# Minibinder mutants against a SnoaL-like domain-containing protein

The target is a SnoaL-like domain-containing protein.

Target sequence: MLDVLQGMYAAESRYLAAGGPGRADFAELAPFFAEDVVLRQADALPYGGEWRGHAGMERFFLAMSAAWGSFEMVRQRFLSTGEPIVVLTDVRARARATGRVLEFPILQTIGFRDGRISEVRPFYWDTAAIAEATR

Starting binder sequence: SGEGEAGKKLTKEELEKAEKEGKAFLEEILKILKESKVKKAAAHKDMAEFMFEMLLKALKENKPGIIYKFYNALEYLLEKVEKEAEAAAQ

Co-folded model of the target and the binder:
Amino acid sequence: MLDVLQGMYAAESRYLAAGGPGRADFAELAPFFAEDVVLRQADALPYGGEWRGHAGMERFFLAMSAAWGSFEMVRQRFLSTGEPIVVLTDVRARARATGRVLEFPILQTIGFRDGRISEVRPFYWDTAAIAEATR
Amino acid sequence: SGEGEAGKKLTKEELEKAEKEGKAFLEEILKILKESKVKKAAAHKDMAEFMFEMLLKALKENKPGIIYKFYNALEYLLEKVEKEAEAAAQ
């Protein structure tokens, strides 16, 4: 499970290096996700709501790249490596709309089915601050 | 570019031009997808419609960096679909 997630992060890095959402081919990322994957994103964010399937995940990455001009995972702490994986990620990101740089934690639960990511649910300390910076 | 994203607003004429051109990109993408045998046509259609919806939101709020992100994404998708349609016709 953890190796699949780390493989997905590596593929995401290559996807971003190839031009990212809206330019690079999502096909390298798609195999890490179940065909019926769901991301349950905090509603208050500009990329909030549910994003389903490979097509939904691609649209999610595009929406997120519109919100953030840069997005760095500074540190990750895996609080559980069973199922679900629970990871606390410290992020430093620059909002595209305001130019503001924010630092914030994201706690995620990550579910798996048949060796693929089937559910992602991030939780944020302060969604109001993120929504304000990205508005 | 990113330097104008935070504070430099588009004029009314620039907003109208961006909307018109973005809509033209969408319409041409949809036309090509209907008239050709491009692989993953349904996925391209869904993505193009999503990009345009997001462009409209950014235009309403006059957020230049976000406007350009989605405008450029539509333009690039059109180029990609054009190339795929040409390859499919061969």

All structures and binding outcomes here are computed, and none has been measured.

## 1. D46L

What D46L produces, relative to the starting binder, is much weaker predicted binding. Binder D46, on helix 2, only grazes target R59, and with leucine there the binder has no reliable placement on the target. Losing a negative charge beside an arginine may be the cost. The starting binder remains the working design, the one each new mutant is built on and compared with.

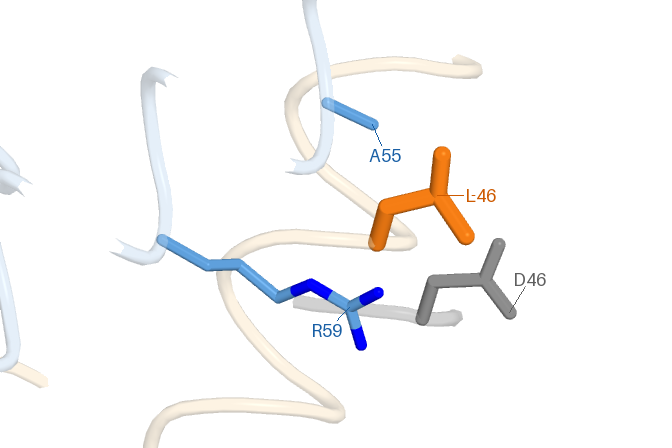
D46L near target A55 and R59, with the old side chain in gray, the new one in orange and target residues in blue. In every panel, a dashed line is a polar contact in that particular model; only those that persist from model to model count as bonds in the text.

## 2. A6G+K69D

Binding after A6G+K69D is predicted to be weaker. Binder loop residue A6 rests on target T98, whereas G6 forms a backbone-to-backbone hydrogen bond with target A97. On helix 3, binder K69 hydrogen-bonds to the backbone of target P21 and lies against S65 and A66, close to the like charge of R96. D69 only leans on target P21.

Elsewhere, binder D46 gains a salt bridge with target R59, and binder M47 and F70 reach target L62 and P21, respectively. The lost lysine contacts may outweigh these gains, but the effects of the two mutations cannot be separated. Neither is kept.

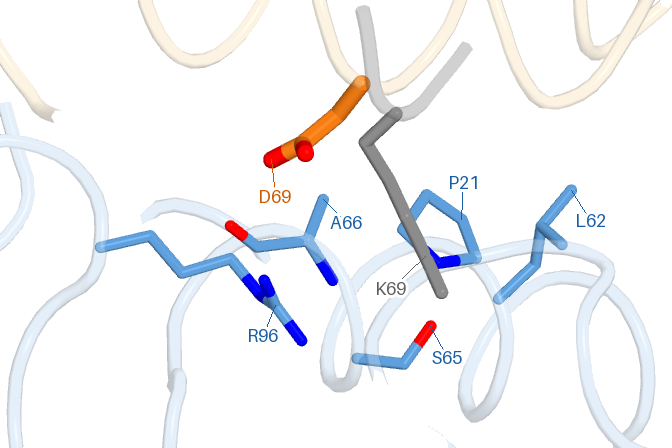
K69D with target P21, L62, S65, A66 and R96.

## 3. D46Y

Swapping in D46Y is expected to leave a much weaker binder. The light contact between binder D46 and target R59 gives way to a complex too uncertain to interpret. Tyrosine, like leucine, is larger than aspartate and uncharged, which suggests that charge or compactness matters here. D46 stays.

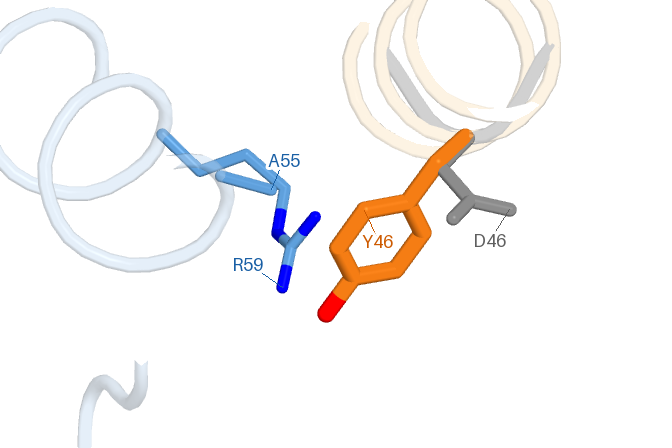
D46Y laid onto the working design's pose, beside target A55 and R59.

## 4. F50Q

F50Q produces a large drop in predicted binding. Binder F50, on helix 2, sits against target W51, R59 and L62, and the mutant finds no convincing bound arrangement. A polar amide is probably a poor substitute for a ring that can cover tryptophan, leucine and the aliphatic stem of arginine. The mutation is dropped.

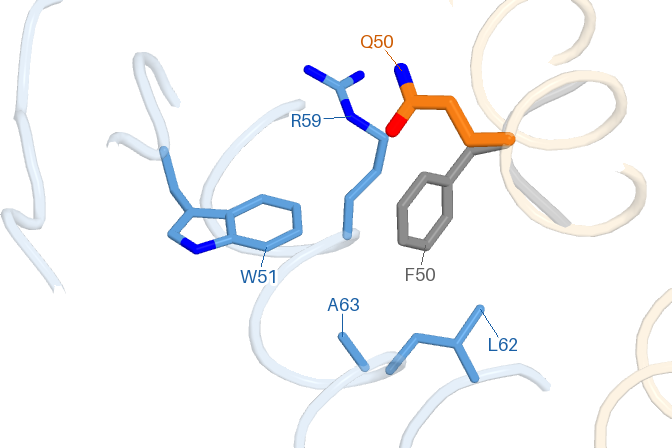
F50Q laid onto the working design's pose, with target W51, R59, L62 and A63.

## 5. M47Y

Modelled binding after M47Y is weaker. On helix 2, binder M47 lies along target E58 and R59, and tyrosine keeps both while adding L62. Binder Y76 also reaches target A24 and binder K80 forms a salt bridge with target D25, while binder K69 loses its packing against target A66. These changes are mostly gains and do not readily explain the result. M47 stays.

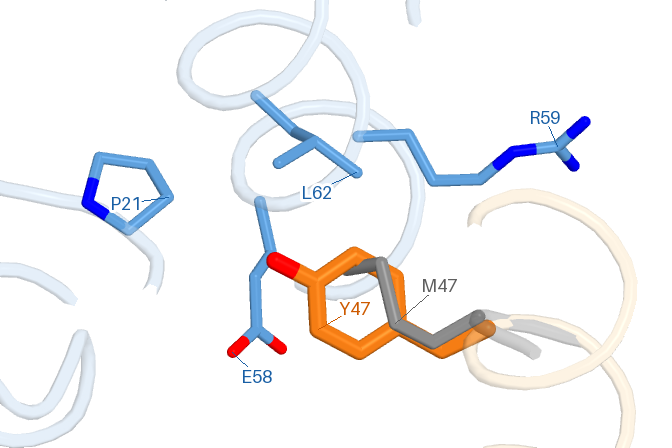
M47Y with target P21, E58, R59 and L62.

## 6. G65W

Introducing G65W leaves the binder with far lower predicted affinity. Binder G65, on helix 3, only brushes target R96, and the tryptophan mutant cannot be placed with confidence. There may be no room for a large ring where glycine has only a hydrogen. The working design is unchanged.

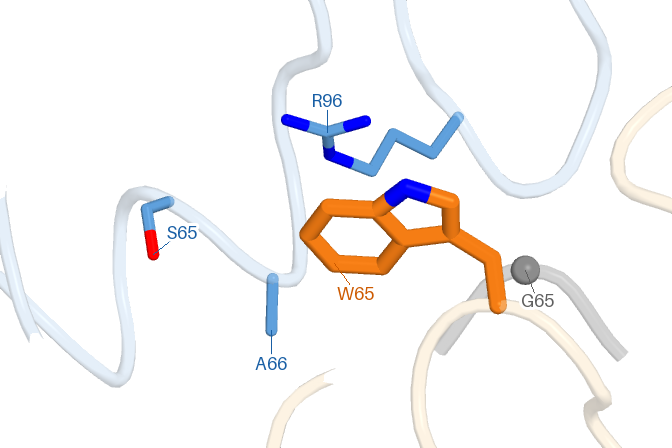
G65W near target S65, A66 and R96.

## 7. G65Y

What G65Y yields is much weaker computed binding. In place of the glancing contact between binder G65 and target R96, there is again no dependable complex. Both aromatic substitutions fit a shortage of space, although neither shows whether a small side chain would be tolerated. G65 is retained.

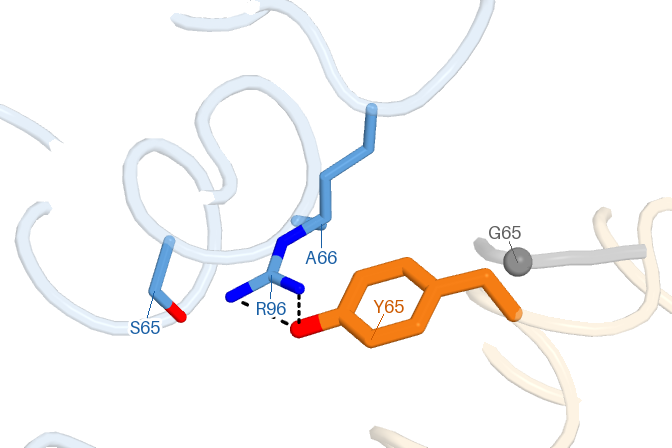
G65Y near target S65, A66 and R96.

## 8. F50R

Binding after F50R is predicted to be far weaker. The binder loses the ring that covers target W51, R59 and L62, and no clear binding mode remains. Repulsion from target R59 could contribute, but neutral glutamine also fares badly, so loss of hydrophobic packing is the likelier shared cause. F50 stays.

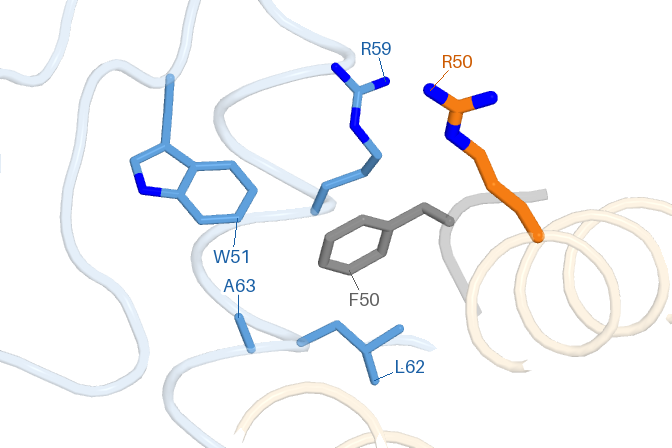
F50R with target W51, R59, L62 and A63.

## 9. M51F

Swapping in M51F is expected to leave an about equally good binder. Both methionine and phenylalanine at this helix 2 position lie against target L62, though the mutant binder sits differently on the target. Either hydrophobic side chain seems able to cover the leucine. With no clear gain, the working design keeps M51.

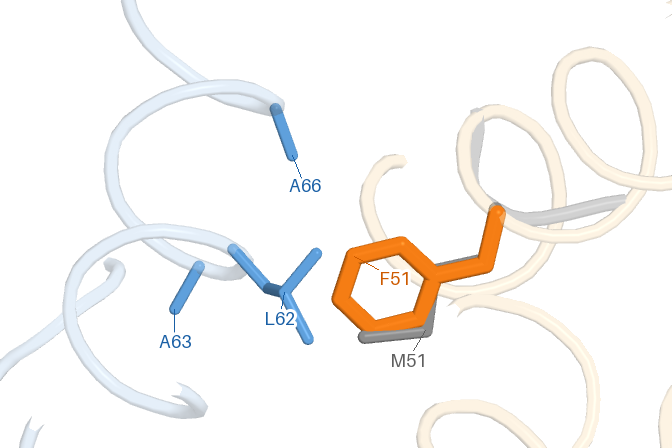
M51F with the old binder laid onto the new pose, near target L62, A63 and A66.

## 10. K63R

K63R produces much weaker predicted binding. Binder K63, in a loop, hydrogen-bonds to the backbone of target R135, while the arginine mutant has no trustworthy placement. Since the charge is conserved, the cause may be the bulk or hydrogen-bonding geometry of the guanidinium group, but there are no mutant contacts to confirm this. K63 is retained.

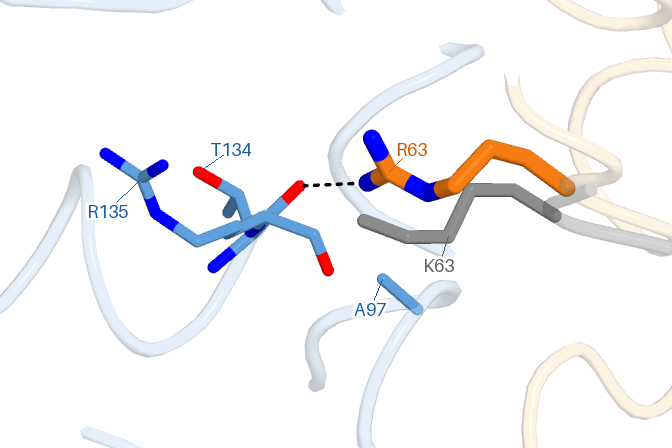
K63R near target A97, T134 and R135.

## 11. A6M

Computed binding after A6M is about the same. Binder A6 touches target T98, whereas methionine makes no lasting contact with the target. This loop contact therefore appears to contribute little. The mutation is not carried forward.

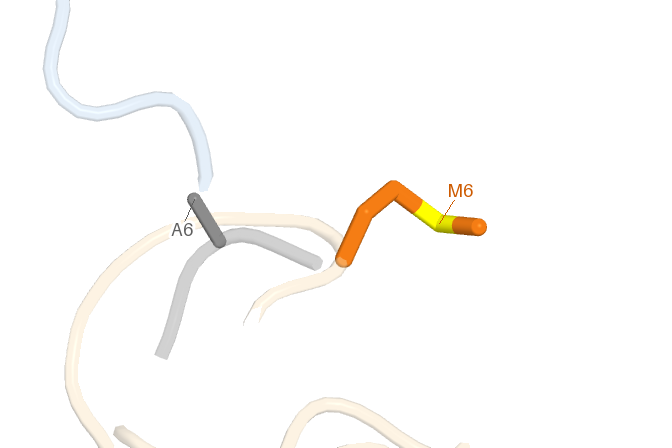
A6M with the old binder laid onto the new pose and no target residue close enough to draw.

## 12. A6E+A73E

Introducing A6E+A73E leaves predicted affinity roughly unchanged. Binder E6 rests on target T98, as alanine does. On helix 3, binder A73 scarcely reaches target G22, while E73 forms a salt bridge with target R23. Binder K40 and D46 also gain salt bridges, with target D25 and R59, respectively.

Charged groups give up favorable interactions with water when they pair, which may cancel the benefit. The two mutations could also offset each other. Neither is kept.

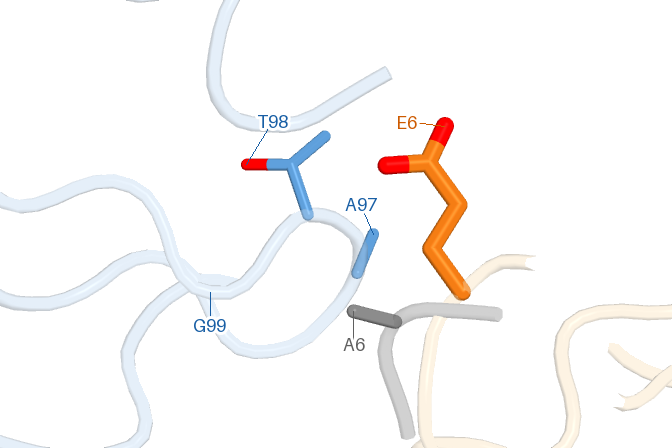
A6E near target A97, T98 and G99.

## 13. A73N

What A73N produces is tighter predicted binding. Where binder A73 only grazes target G22, asparagine lightly touches target P21, G22, R23 and L62. Binder D46 gains a salt bridge with target R59, and binder M47 trades its packing on target R59 for L62.

A small, neutral amide may suit the exposed backbone of this target loop, although such light contacts are only a partial explanation. The D46 salt bridge is unlikely to be the whole reason, since it also appears in mutants 2 and 12 without a net gain. A73N joins the working design.

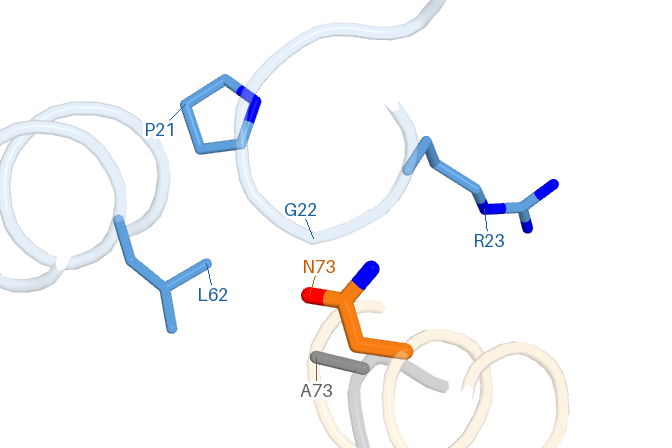
A73N with target P21, G22, R23 and L62.

## 14. K69R

Binding after K69R is modelled as far weaker. In the working design, binder K69 now hydrogen-bonds to target S65 and lies against S65, A66 and the like-charged R96. Arginine keeps the hydrogen bond and the contact with target R96 but no longer packs against S65 or A66. Binder E3 gains a salt bridge with target R96, while binder M47 loses target L62.

The broad, flat end of arginine may fit this spot less well than a slender lysine, and it does nothing to relieve the charge repulsion. K69 stays.

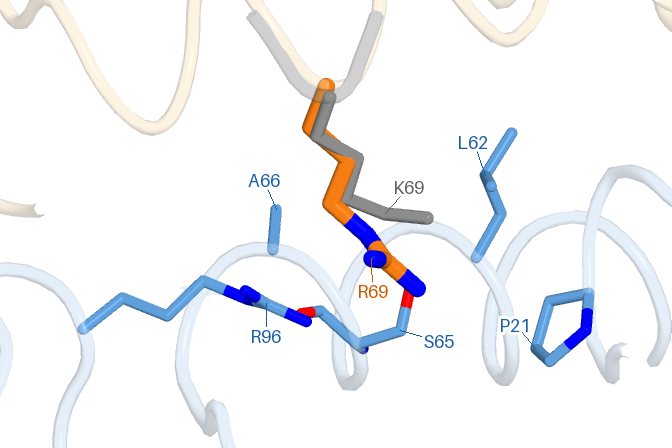
K69R with target P21, L62, S65, A66 and R96.

## 15. K69S

Swapping in K69S is predicted to leave a much weaker binder. With binder K69 no longer spanning target S65, A66 and R96, the complex becomes poorly defined. Serine removes the like-charge pairing but is probably too short to replace the packing. Together with the arginine and aspartate mutants, this suggests that lysine's length and shape matter more than charge alone. The mutation is dropped.

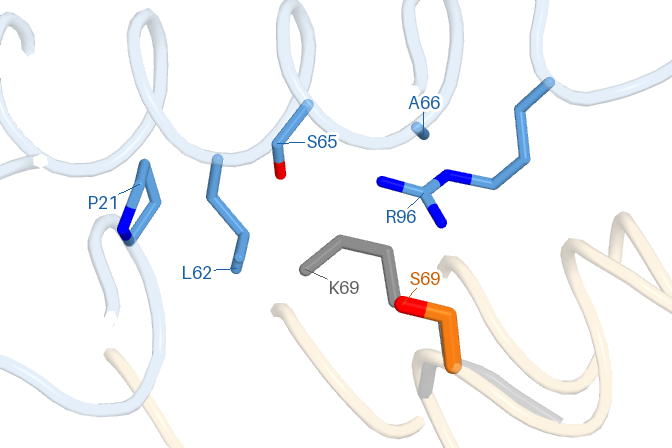
K69S laid onto the working design's pose, with target P21, L62, S65, A66 and R96.

## 16. Y76A+E82K

Y76A+E82K yields tighter computed binding. Both positions are on binder helix 3. Position 76 lies against target R23 as either tyrosine or alanine, and position 82 has no persistent target contact before or after. Binder M47 and M51 now reach target P21 and binder N73 hydrogen-bonds to its backbone, while M47 loses target L62.

Trimming the tyrosine may let the target loop settle closer, and the charge reversal could act indirectly, but neither mutation is tested alone. Both are carried forward alongside A73N.

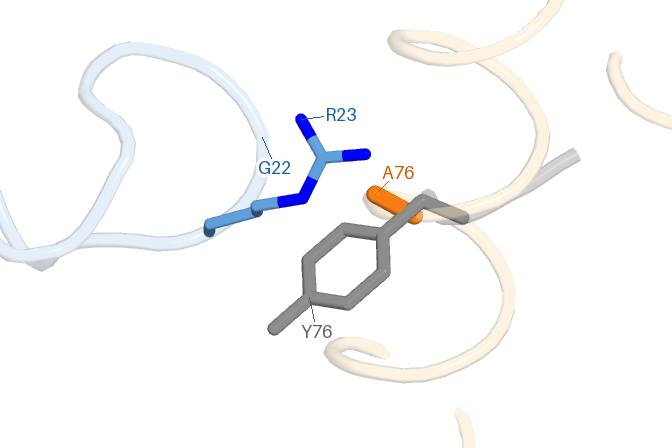
Y76A near target G22 and R23.

## 17. F70L

Predicted binding after F70L is far stronger. On helix 3, binder L70 contacts target L62 and A66, just as phenylalanine does. The new contacts come from helix 2, where binder M47 regains target L62 and binder M54 reaches target L62 and A63. The smaller leucine plausibly preserves the hydrophobic contact while letting the neighboring helix close onto the target. F70L enters the working design.

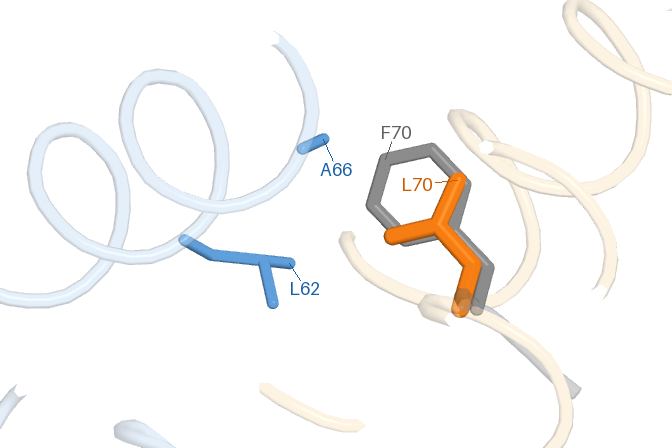
F70L with target L62 and A66.

## 18. F50Q+I66D

Introducing F50Q+I66D is expected to leave a far weaker binder. In the working design, binder F50 covers target W51, R59 and L62, and binder I66, on helix 3, rests on target A66 and R96. The double mutant has no credible bound position. Both mutations put polar groups at packing sites, but F50Q alone is already very damaging in the starting binder, so the share due to I66D is unknown. Neither is kept.

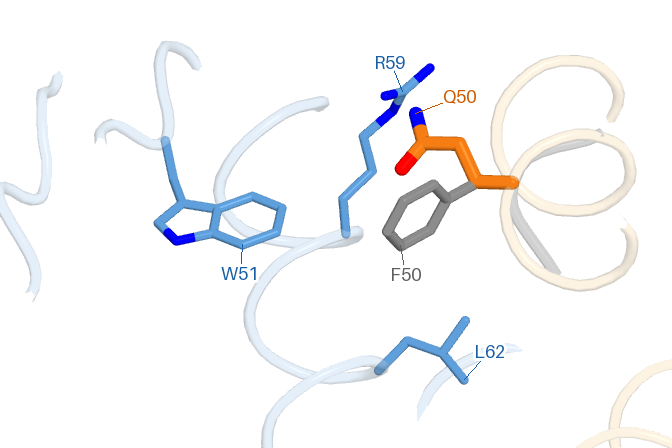
F50Q laid onto the working design's pose, with target W51, R59 and L62.

## Final design

The best design overall is mutant 17, which carries F70L+A73N+Y76A+E82K. It is predicted to bind far more strongly than the starting binder, and its interface is modelled with confidence.

Final binder sequence: SGEGEAGKKLTKEELEKAEKEGKAFLEEILKILKESKVKKAAAHKDMAEFMFEMLLKALKENKPGIIYKLYNNLEALLEKVKKEAEAAAQ

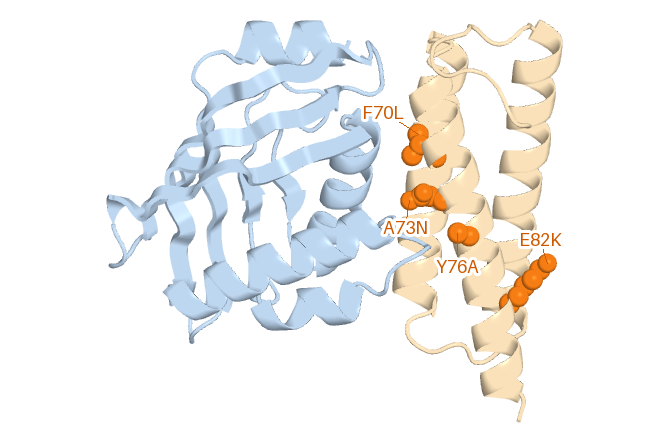
The whole final complex, with the target in pale blue, the binder in pale orange and side chains that differ from the start as orange spheres.

## What the target wants from a binder

The predictions favor a close-fitting hydrophobic cluster around target L62, supplied by binder M47, F50, M51, M54 and L70, with I66 beside it on target A66 and R96. Among the side chains tried, phenylalanine is preferred at position 50, methionine at 47 and leucine at 70. Position 51 accepts methionine or phenylalanine.

Around this cluster, they favor particular polar side chains. Binder D46 pairs with target R59, and binder N73 hydrogen-bonds to the backbone of target G19 and P21. Binder K69 reaches the backbone of target G19 while lying against S65 and R96, despite the like charge. Binder A76 and L77 rest on target R23 and G22, respectively, and binder K80 hydrogen-bonds to the backbone of target A24. Alanine at 76 is supported only in combination with E82K.

The predictions argue against glutamine or arginine at binder position 50, large uncharged residues at 46, tyrosine at 47, aromatic rings at 65, short side chains at 69, and arginine in place of lysine at 63 or 69. Extra salt bridges or added bulk do not by themselves improve predicted binding, which appears to depend more on side chains sized to let both helices sit snugly on the target.